# Designing a minibinder against a CoxG family protein

The target is a CoxG family protein from Bacillales.

Target sequence: MQLKGENRCHTSADTLYHALLDPQKLALALPGCKRLDVPEPNVYTGQVELGVGPVKGVYDVTVKVVEQQPPTYLKLAAEGNGLTGQVAFTMELTLAENEGVTQANWMVDAKVSGLVASVGSRVLGKVARFIADQFFSKILSAQPQAGSSDAVQAVSNDR

Starting binder sequence: GKEEVKREIQIILEAARYVYKNADLSKETKRILRSILKRILIRVLKKHGIDPNSPKVQFLLSLFDDEEGEKMFEQFVDDDDDFIDDIINQ

A model of the two together, with the target as the first chain:
């Protein structure tokens, strides 16, 4: 199945491109990131808690950078395995800068199985956009020592 | 029929959109209202024989559970008829 979307970041394409490959910034920007390692160049492995509703869960992930054309193009191959299902995908990311704003266009070609597959491509598209929105909102704010450290407290659950 | 349940679901989603966009409502008031809207949505689905335990319906219902679901709700276009059709036609 194919999923696509776009996000805008108020930065240069070069700055955004290098942030997307920085493991420290990625670990802070990925929603629910519990662990992120770089066992070899262009390979990221980790554990993330992602999704909404029935597809929310902890996923073991491997991401490989398979093509780069800095600062405008990045292609990834990824797989994620969790209790609710499995996802394998390629992602193409194109960055276009105009007047200090960079538009990130992403296109995902995915194969899914398990409970993840049963929610359908329309739901998966909405979840992907939700994850992308959270990610791109955080990727530039993930600066080491950018100010006083925030002890981001876990949000209290009001039930 | 199918047009009636689609309209009823659309009305509930529009009410949720109003609640979530209303800056004058406290977090507690929003929690109460989304809980009420969730119960109404479950009742509408059952009235029309739609299984509330199906994965697509469970995803829809999860949008009413917490603030994370509220943020996810922002990803819905105002008139996402195709998703509602998927719910109805499964």
């Amino acid at each position: 199945m194919q999923l696509k979307g776009e996000n805008r970041c108020h930065t240069s394409a070069d700055t955004l491109y290098h942030a997307l490959l920085d493991p420290q910034k990625l670990a802070l920007a990925l929603p629910g990131c519990k662990r992120l390692d770089v066992p070899e160049p262009n390979v990221y492995t980790g554990q993330v808690e992602l999704g909404v509703g029935p597809v929310k869960g902890v996923y073991d992930v491997t991401v490989k950078v398979v093509e780069q054309q800095p600062p405008t193009y990045l292609k990834l191959a990824a797989e994620g395995n969790g209790l609710t299902g499995q996802v394998a995908f390629t992602m193409e990311l194109t960055l276009a800068e105009n007047e200090g704003v960079t538009q990130a266009n992403w296109m995902v070609d995915a194969k899914v199985s398990g409970l993840v597959a049963s929610v359908g491509s329309r739901v998966l598209g909405k979840v992907a956009r939700f994850i992308a929105d959270q990610f791109f909102s955080k990727i530039l704010s993930a600066q080491p020592q950018a100010g006083s450290s925030d002890a981001v407290q876990a949000v209290s659950n009001d039930r | 029929g199918k047009e009636e349940v689609k309209r009823e679901i659309q009305i509930i989603l529009e009410a949720a959109r109003y609640v979530y966009k209303n800056a004058d409502l406290s977090k507690e008031t929003k929690r109460i209202l989304r809980s009420i809207l969730k119960r109404i949505l479950i009742r509408v689905l059952k009235k029309h024989g739609i299984d509330p335990n199906s994965p697509k319906v469970q995803f829809l219902l999860s949008l009413f559970d917490d603030e994370e679901g509220e943020k996810m709700f922002e990803q819905f276009v105002d008139d996402d008829d195709d998703f509602i059709d998927d719910i109805i036609n499964q």

All structures and binding effects described here are computed predictions, and none has been measured.

## Mutant 1: D82H and D86N

In binder helix 5, D82 and D86 both form salt bridges with target R122. What happens when histidine and asparagine take their places?

Result: The mutant ranks lower than the parent, the best design so far, and cannot be placed reliably on the target. Both replacements remove a negative charge, which probably leaves R122 without its partners.

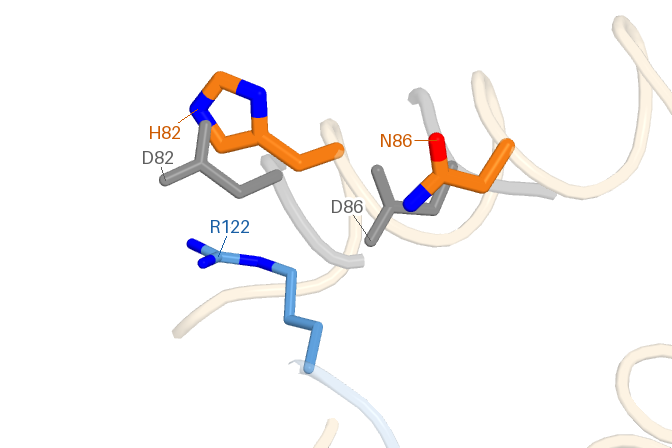
D82H and D86N near target R122, with old side chains in gray, new ones in orange and target residues in blue. The close-ups each come from a single predicted structure, whose polar contacts are dashed; some don't hold up in repeat predictions, and the text doesn't count them.

## Mutant 2: R31K and D80T

Binder R31, in helix 2, and D80, in a loop, make no lasting contact with the target. Do lysine and threonine here make a difference?

Result: Predicted affinity is about the same, so the parent stays. The new residues do not engage the target either.

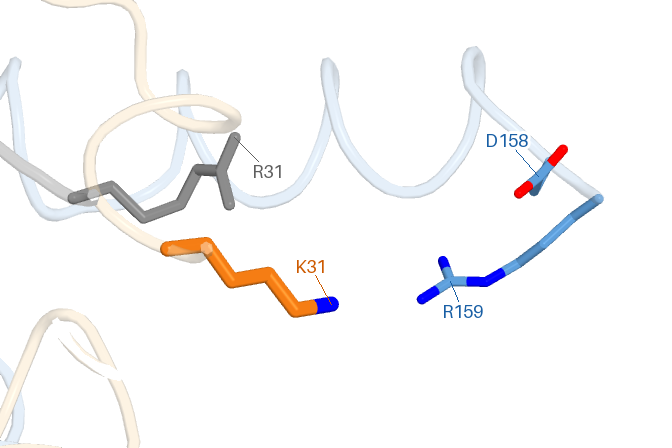
R31K with target D158 and R159.

## Mutant 3: F59W and F76Y

Binder F59, in helix 3, rests against target V52, P54 and V123, while F76, in helix 4, lies against target K126. How do larger aromatic side chains fare?

Result: This mutant underperforms in silico, and its binding pose is uncertain. Tryptophan may crowd the nonpolar patch, or the tyrosine hydroxyl may be poorly accommodated.

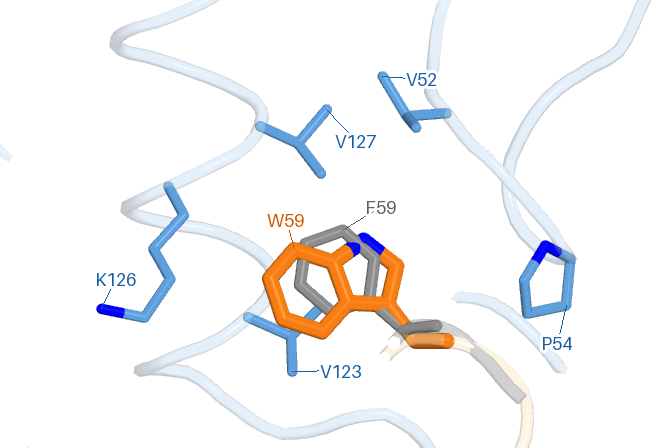
F59W with target V52, P54, V123, K126 and V127.

## Mutant 4: M72H

M72, in binder helix 4, nestles among target V52, K126, V127 and F130. What does histidine do in its place?

Result: The mutant is predicted to bind more weakly, and no dependable pose emerges. A rigid, polar ring probably suits this largely hydrophobic site less well than flexible methionine does.

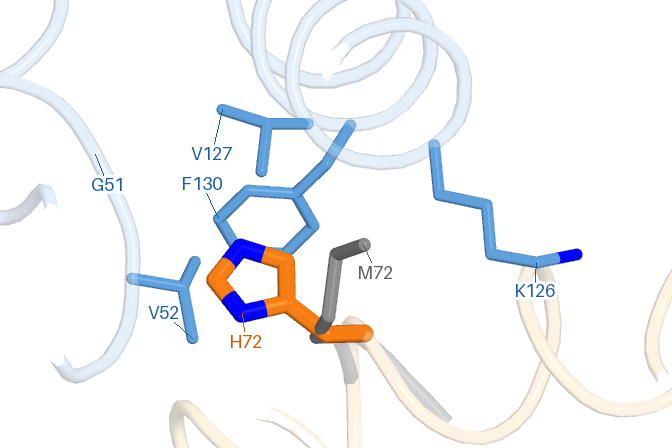
M72H overlaid on the parent's pose, with target G51, V52, K126, V127 and F130.

## Mutant 5: M72Q and F83M

Binder M72 meets the patch around target V52 and F130, and F83, in helix 5, leans on target R122 and V123. What follows from glutamine at 72 and methionine at 83?

Result: Predicted affinity is lower, and the placement is unreliable. Glutamine has roughly methionine's length but brings a polar amide to a greasy surface. Losing the ring at 83 could also contribute.

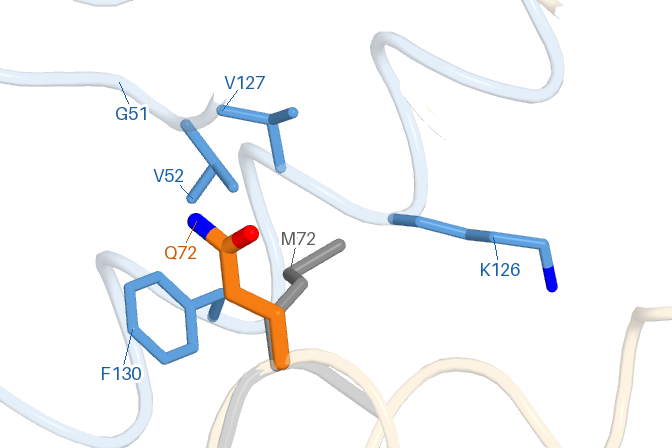
M72Q overlaid on the parent's pose, with target G51, V52, K126, V127 and F130.

## Mutant 6: Q58A and F59L

In binder helix 3, Q58 touches target P54, and F59 covers target V52, P54 and V123. What is the effect of making both smaller?

Result: The mutant ranks lower and has no trustworthy pose. The pair may cover target P54 less well, though either replacement could be responsible.

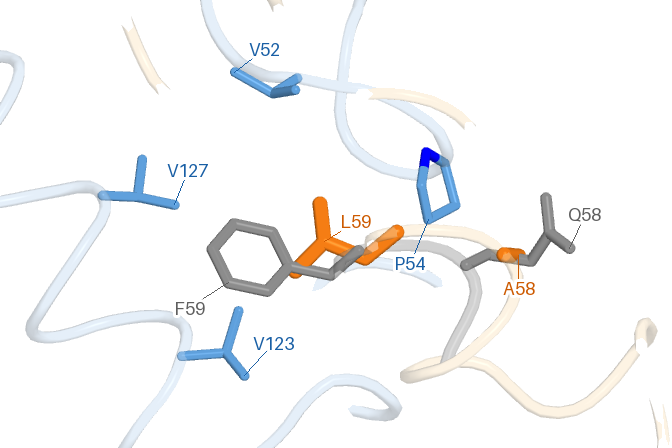
F59L and Q58A with target V52, P54, V123 and V127.

## Mutant 7: M72S and D86P

Binder M72 sits against target V52, K126, V127 and F130, while D86 pairs with target R122. How does the design respond to serine and proline?

Result: It underperforms in silico, with an uncertain position on the target. Serine is small and polar, so it probably leaves the hydrophobic patch uncovered. Proline removes a charge and may also distort helix 5.

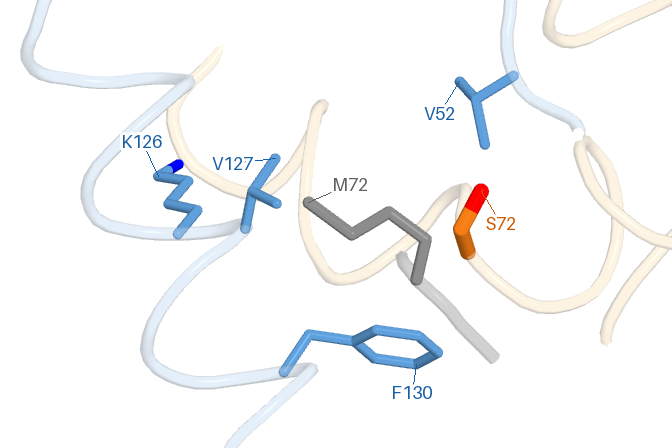
M72S with target V52, K126, V127 and F130.

## Mutant 8: Q75Y

Q75, in binder helix 4, lies against target R129 and F130 and hydrogen-bonds to target D133. What changes with tyrosine?

Result: Predicted affinity is much higher, and this mutant becomes the parent. Y75 keeps a hydrogen bond to D133, gains one involving the backbone with target K126, and lies against K126, R129, F130 and D133. Its ring probably covers more of the target helix while its hydroxyl preserves the polar interaction.

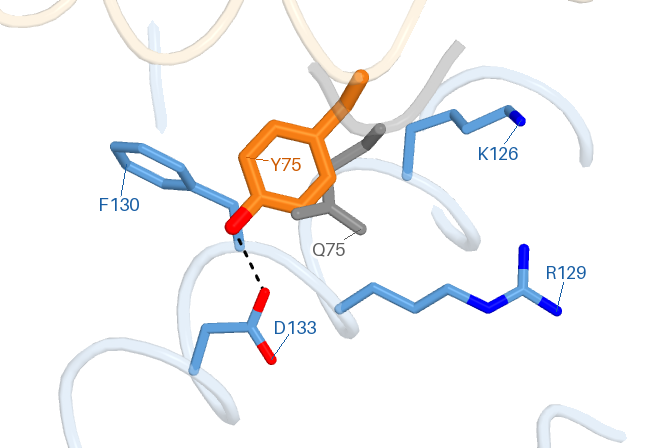
Q75Y with target K126, R129, F130 and D133.

## Mutant 9: S62G and D66N

Binder S62, in helix 3, grazes the target loop at V52, G53 and P54. Binder D66, in a loop, has no persistent target contact. What do glycine and asparagine do here?

Result: The mutant ranks higher, and both replacements are carried forward. G62 brushes target V52 and G53, and N66 brushes target V52 and K56.

Nearby, binder F59 gains contact with target V55, L63 with target V52, and M72 with target G51. Binder E68 loses target F130, and M72 loses target K126 and V127. Removing the serine side chain may let the target loop settle closer, but the contribution of each replacement is unknown.

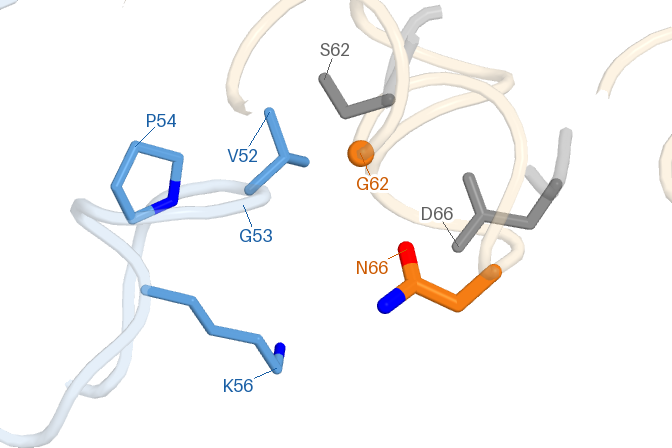
S62G and D66N with target V52, G53, P54 and K56.

## Mutant 10: K56L and F59V

In binder helix 3, K56 touches target V119, and F59 now spans target V52, P54, V55, V123 and V127. How do leucine and valine compare?

Result: This mutant is predicted to bind more tightly and becomes the parent. L56 lightly touches target V119 and V123, while V59 sits against target V52, P54, V119 and V123. Binder F76 gains target V52, and binder D78 and D82 form salt bridges with target K126. Contacts are lost between binder P55 and target L115, L63 and target V52, and M72 and target G51.

The pair may let the binder reseat itself on the valine-rich surface. Position 59 evidently need not be aromatic, although F59L with Q58A ranked lower in an earlier background.

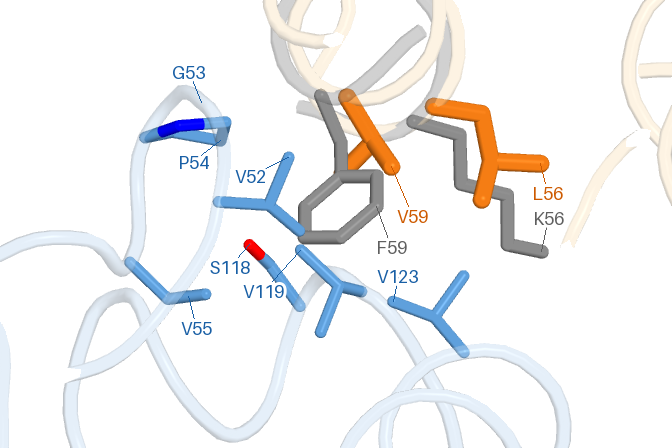
F59V and K56L with target V52, G53, P54, V55, S118, V119 and V123.

## Mutant 11: I32K and K71M

Binder I32, in helix 2, does not engage the target, whereas K71, in helix 4, lies against target F130. What comes of lysine at 32 and methionine at 71?

Result: The ranking is essentially unchanged, and the parent is kept. K32 stays clear of the target, and M71 still meets F130. Lysine's hydrocarbon stem may already supply what methionine offers.

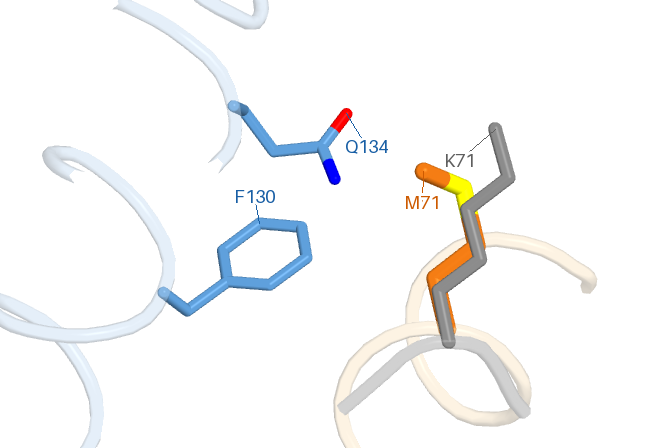
K71M with target F130 and Q134.

## Mutant 12: I84A

I84, in binder helix 5, has no regular contact with the target. Does shortening it to alanine matter?

Result: Predicted affinity is lower. A84 makes no contact either, yet binder F76 loses target V52, and binder D78 and D82 lose their salt bridges with target K126. I84 may support the binder's own packing and so hold these residues in position.

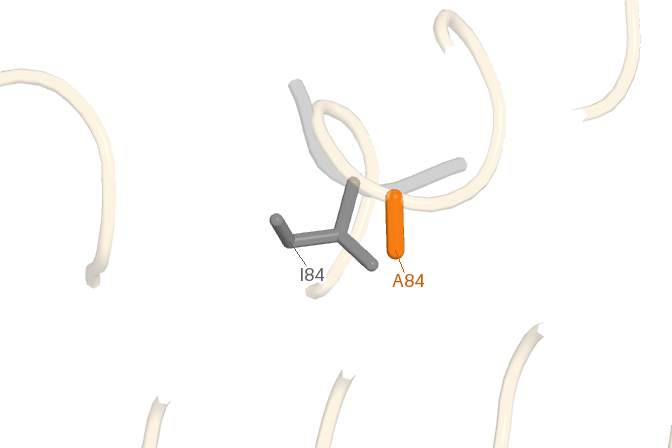
I84A, with no target residue close enough to be drawn.

## Mutant 13: A16G

A16, in binder helix 1, makes no sustained target contact. What happens without its methyl group?

Result: The mutant ranks about level with the parent, which is retained. G16 is also off the interface. Glycine tends to destabilize helices, but no clear cost appears here.

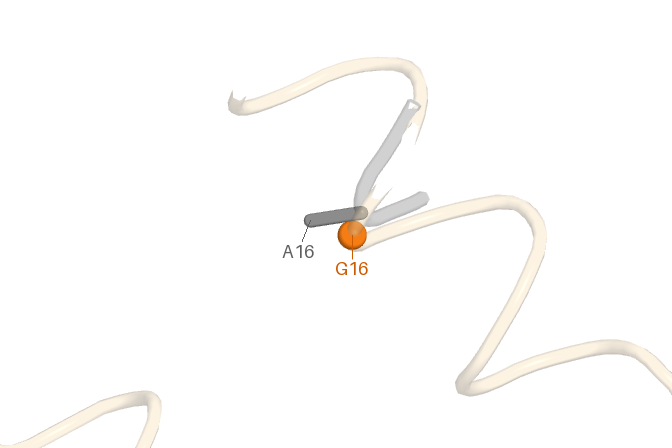
A16G, with no target residue close enough to be drawn.

## Mutant 14: L56F

Binder L56 only skims target V119 and V123. What does the larger phenylalanine do?

Result: The mutant underperforms in silico. F56 makes firmer contact with V123 but no longer reaches V119, and binder D78 loses its salt bridge with target K126. The ring may shift the binder enough to disturb that distant pairing.

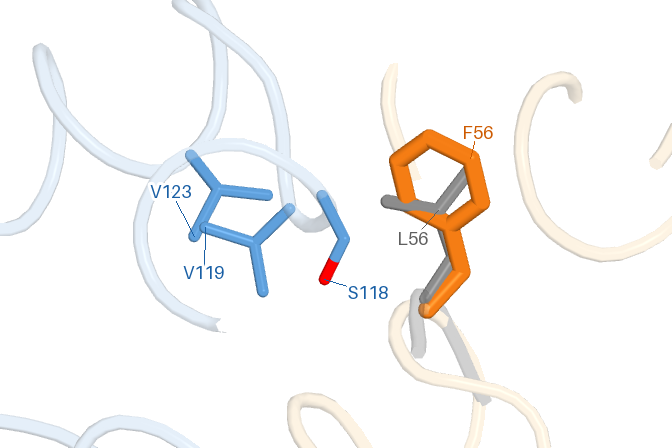
L56F with target S118, V119 and V123.

## Mutant 15: F83G

In the current parent, binder F83 rests on target V123. What is the effect of removing its side chain?

Result: This mutant is predicted to bind far more weakly. G83 only grazes target R122. Binder D82 no longer lies snugly against R122, and both D78 and D82 lose their salt bridges with target K126. The ring probably anchors helix 5, and glycine may loosen the helix as well.

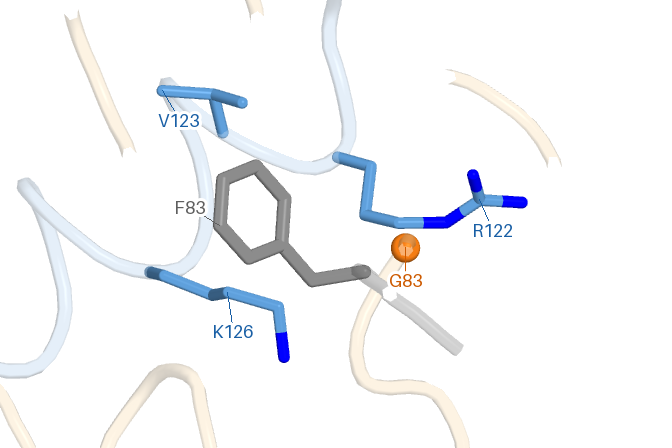
F83G with target R122, V123 and K126.

## Mutant 16: L33I and K71M

Binder L33, in helix 2, is off the interface, and K71 touches target F130. How do isoleucine and methionine fare together?

Result: Predicted affinity hardly moves, and neither replacement is kept. I33 is a conservative change that stays off the target, while M71 preserves the F130 contact.

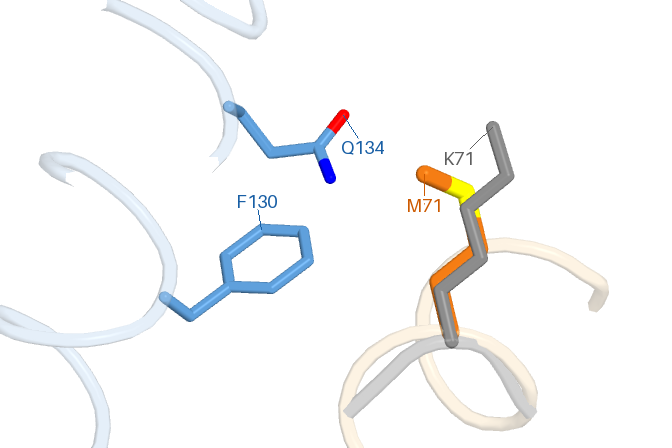
K71M with target F130 and Q134.

## Mutant 17: R17A and K71M

Binder R17, in helix 1, has no stable target contact, while K71 borders target F130. What if both positive charges are removed?

Result: The mutant performs much like the parent in silico, so the parent stands. A17 does not engage the target, and M71 again meets F130. The similar outcomes of the K71M mutants suggest that this contact does not need a charge.

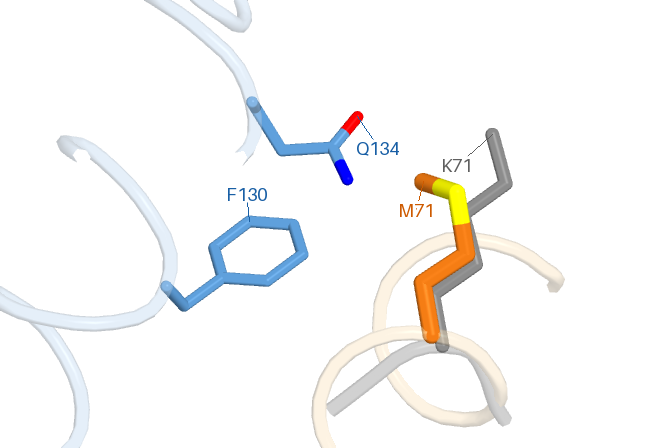
K71M with target F130 and Q134.

## Mutant 18: D78E and D86Q

Binder D78, in a loop, forms a salt bridge with target K126, and D86 forms one with target R122. What do the longer glutamate and glutamine do?

Result: The mutant ranks lower. E78 keeps its charge but has no lasting target contact, Q86 only brushes R122, and binder D82 loses its bridge to K126. These pairings probably depend on geometry as well as charge, though the two replacements are not tested separately.

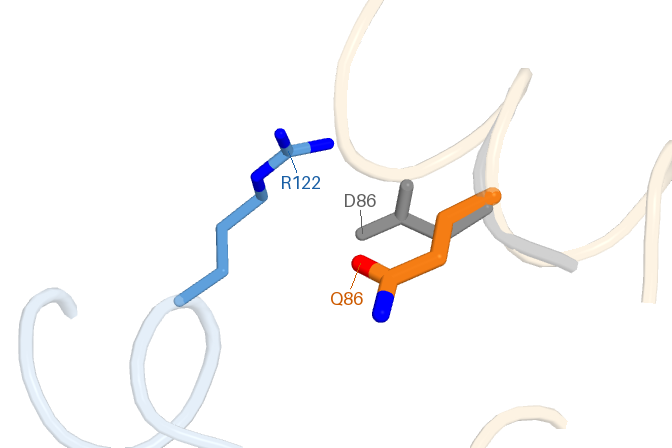
D86Q with target R122.

## The final design and what the target favors

The best design is mutant 10, which carries K56L, F59V, S62G, D66N and Q75Y. It ranks far higher than the starting binder, and its interface is predicted with confidence.

Final binder sequence: GKEEVKREIQIILEAARYVYKNADLSKETKRILRSILKRILIRVLKKHGIDPNSPLVQVLLGLFDNEEGEKMFEYFVDDDDDFIDDIINQ

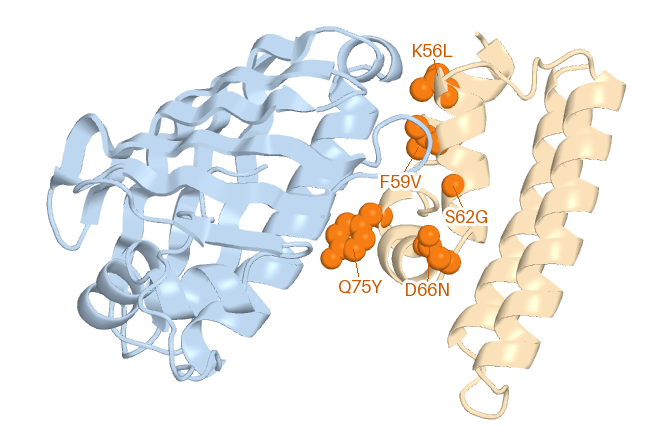
The final complex, with the target in pale blue, the binder in pale orange and side chains that differ from the start as orange spheres.

The predictions favor nonpolar cover for target V52, P54, V119, V123 and F130, supplied mainly by binder V59, M72, F76 and F83. Binder Y75 adds a ring and hydrogen bonding along the target helix from K126 to D133. Near the target loop, G62 and N66 are favored as a pair, as are L56 and V59 in helix 3.

Acidic side chains complete the modelled interface: binder D78, D82 and D86 pair with target K126 and R122, and binder E68 with target K56. Binder Q58 touches target P54, and position 71 accepts either lysine or methionine beside target F130.

On the binder, the predictions argue against polar residues at 72, phenylalanine at 56, and altering the aspartates that face R122 and K126. They also disfavor trimming F83 or I84, even though I84 appears to act without touching the target.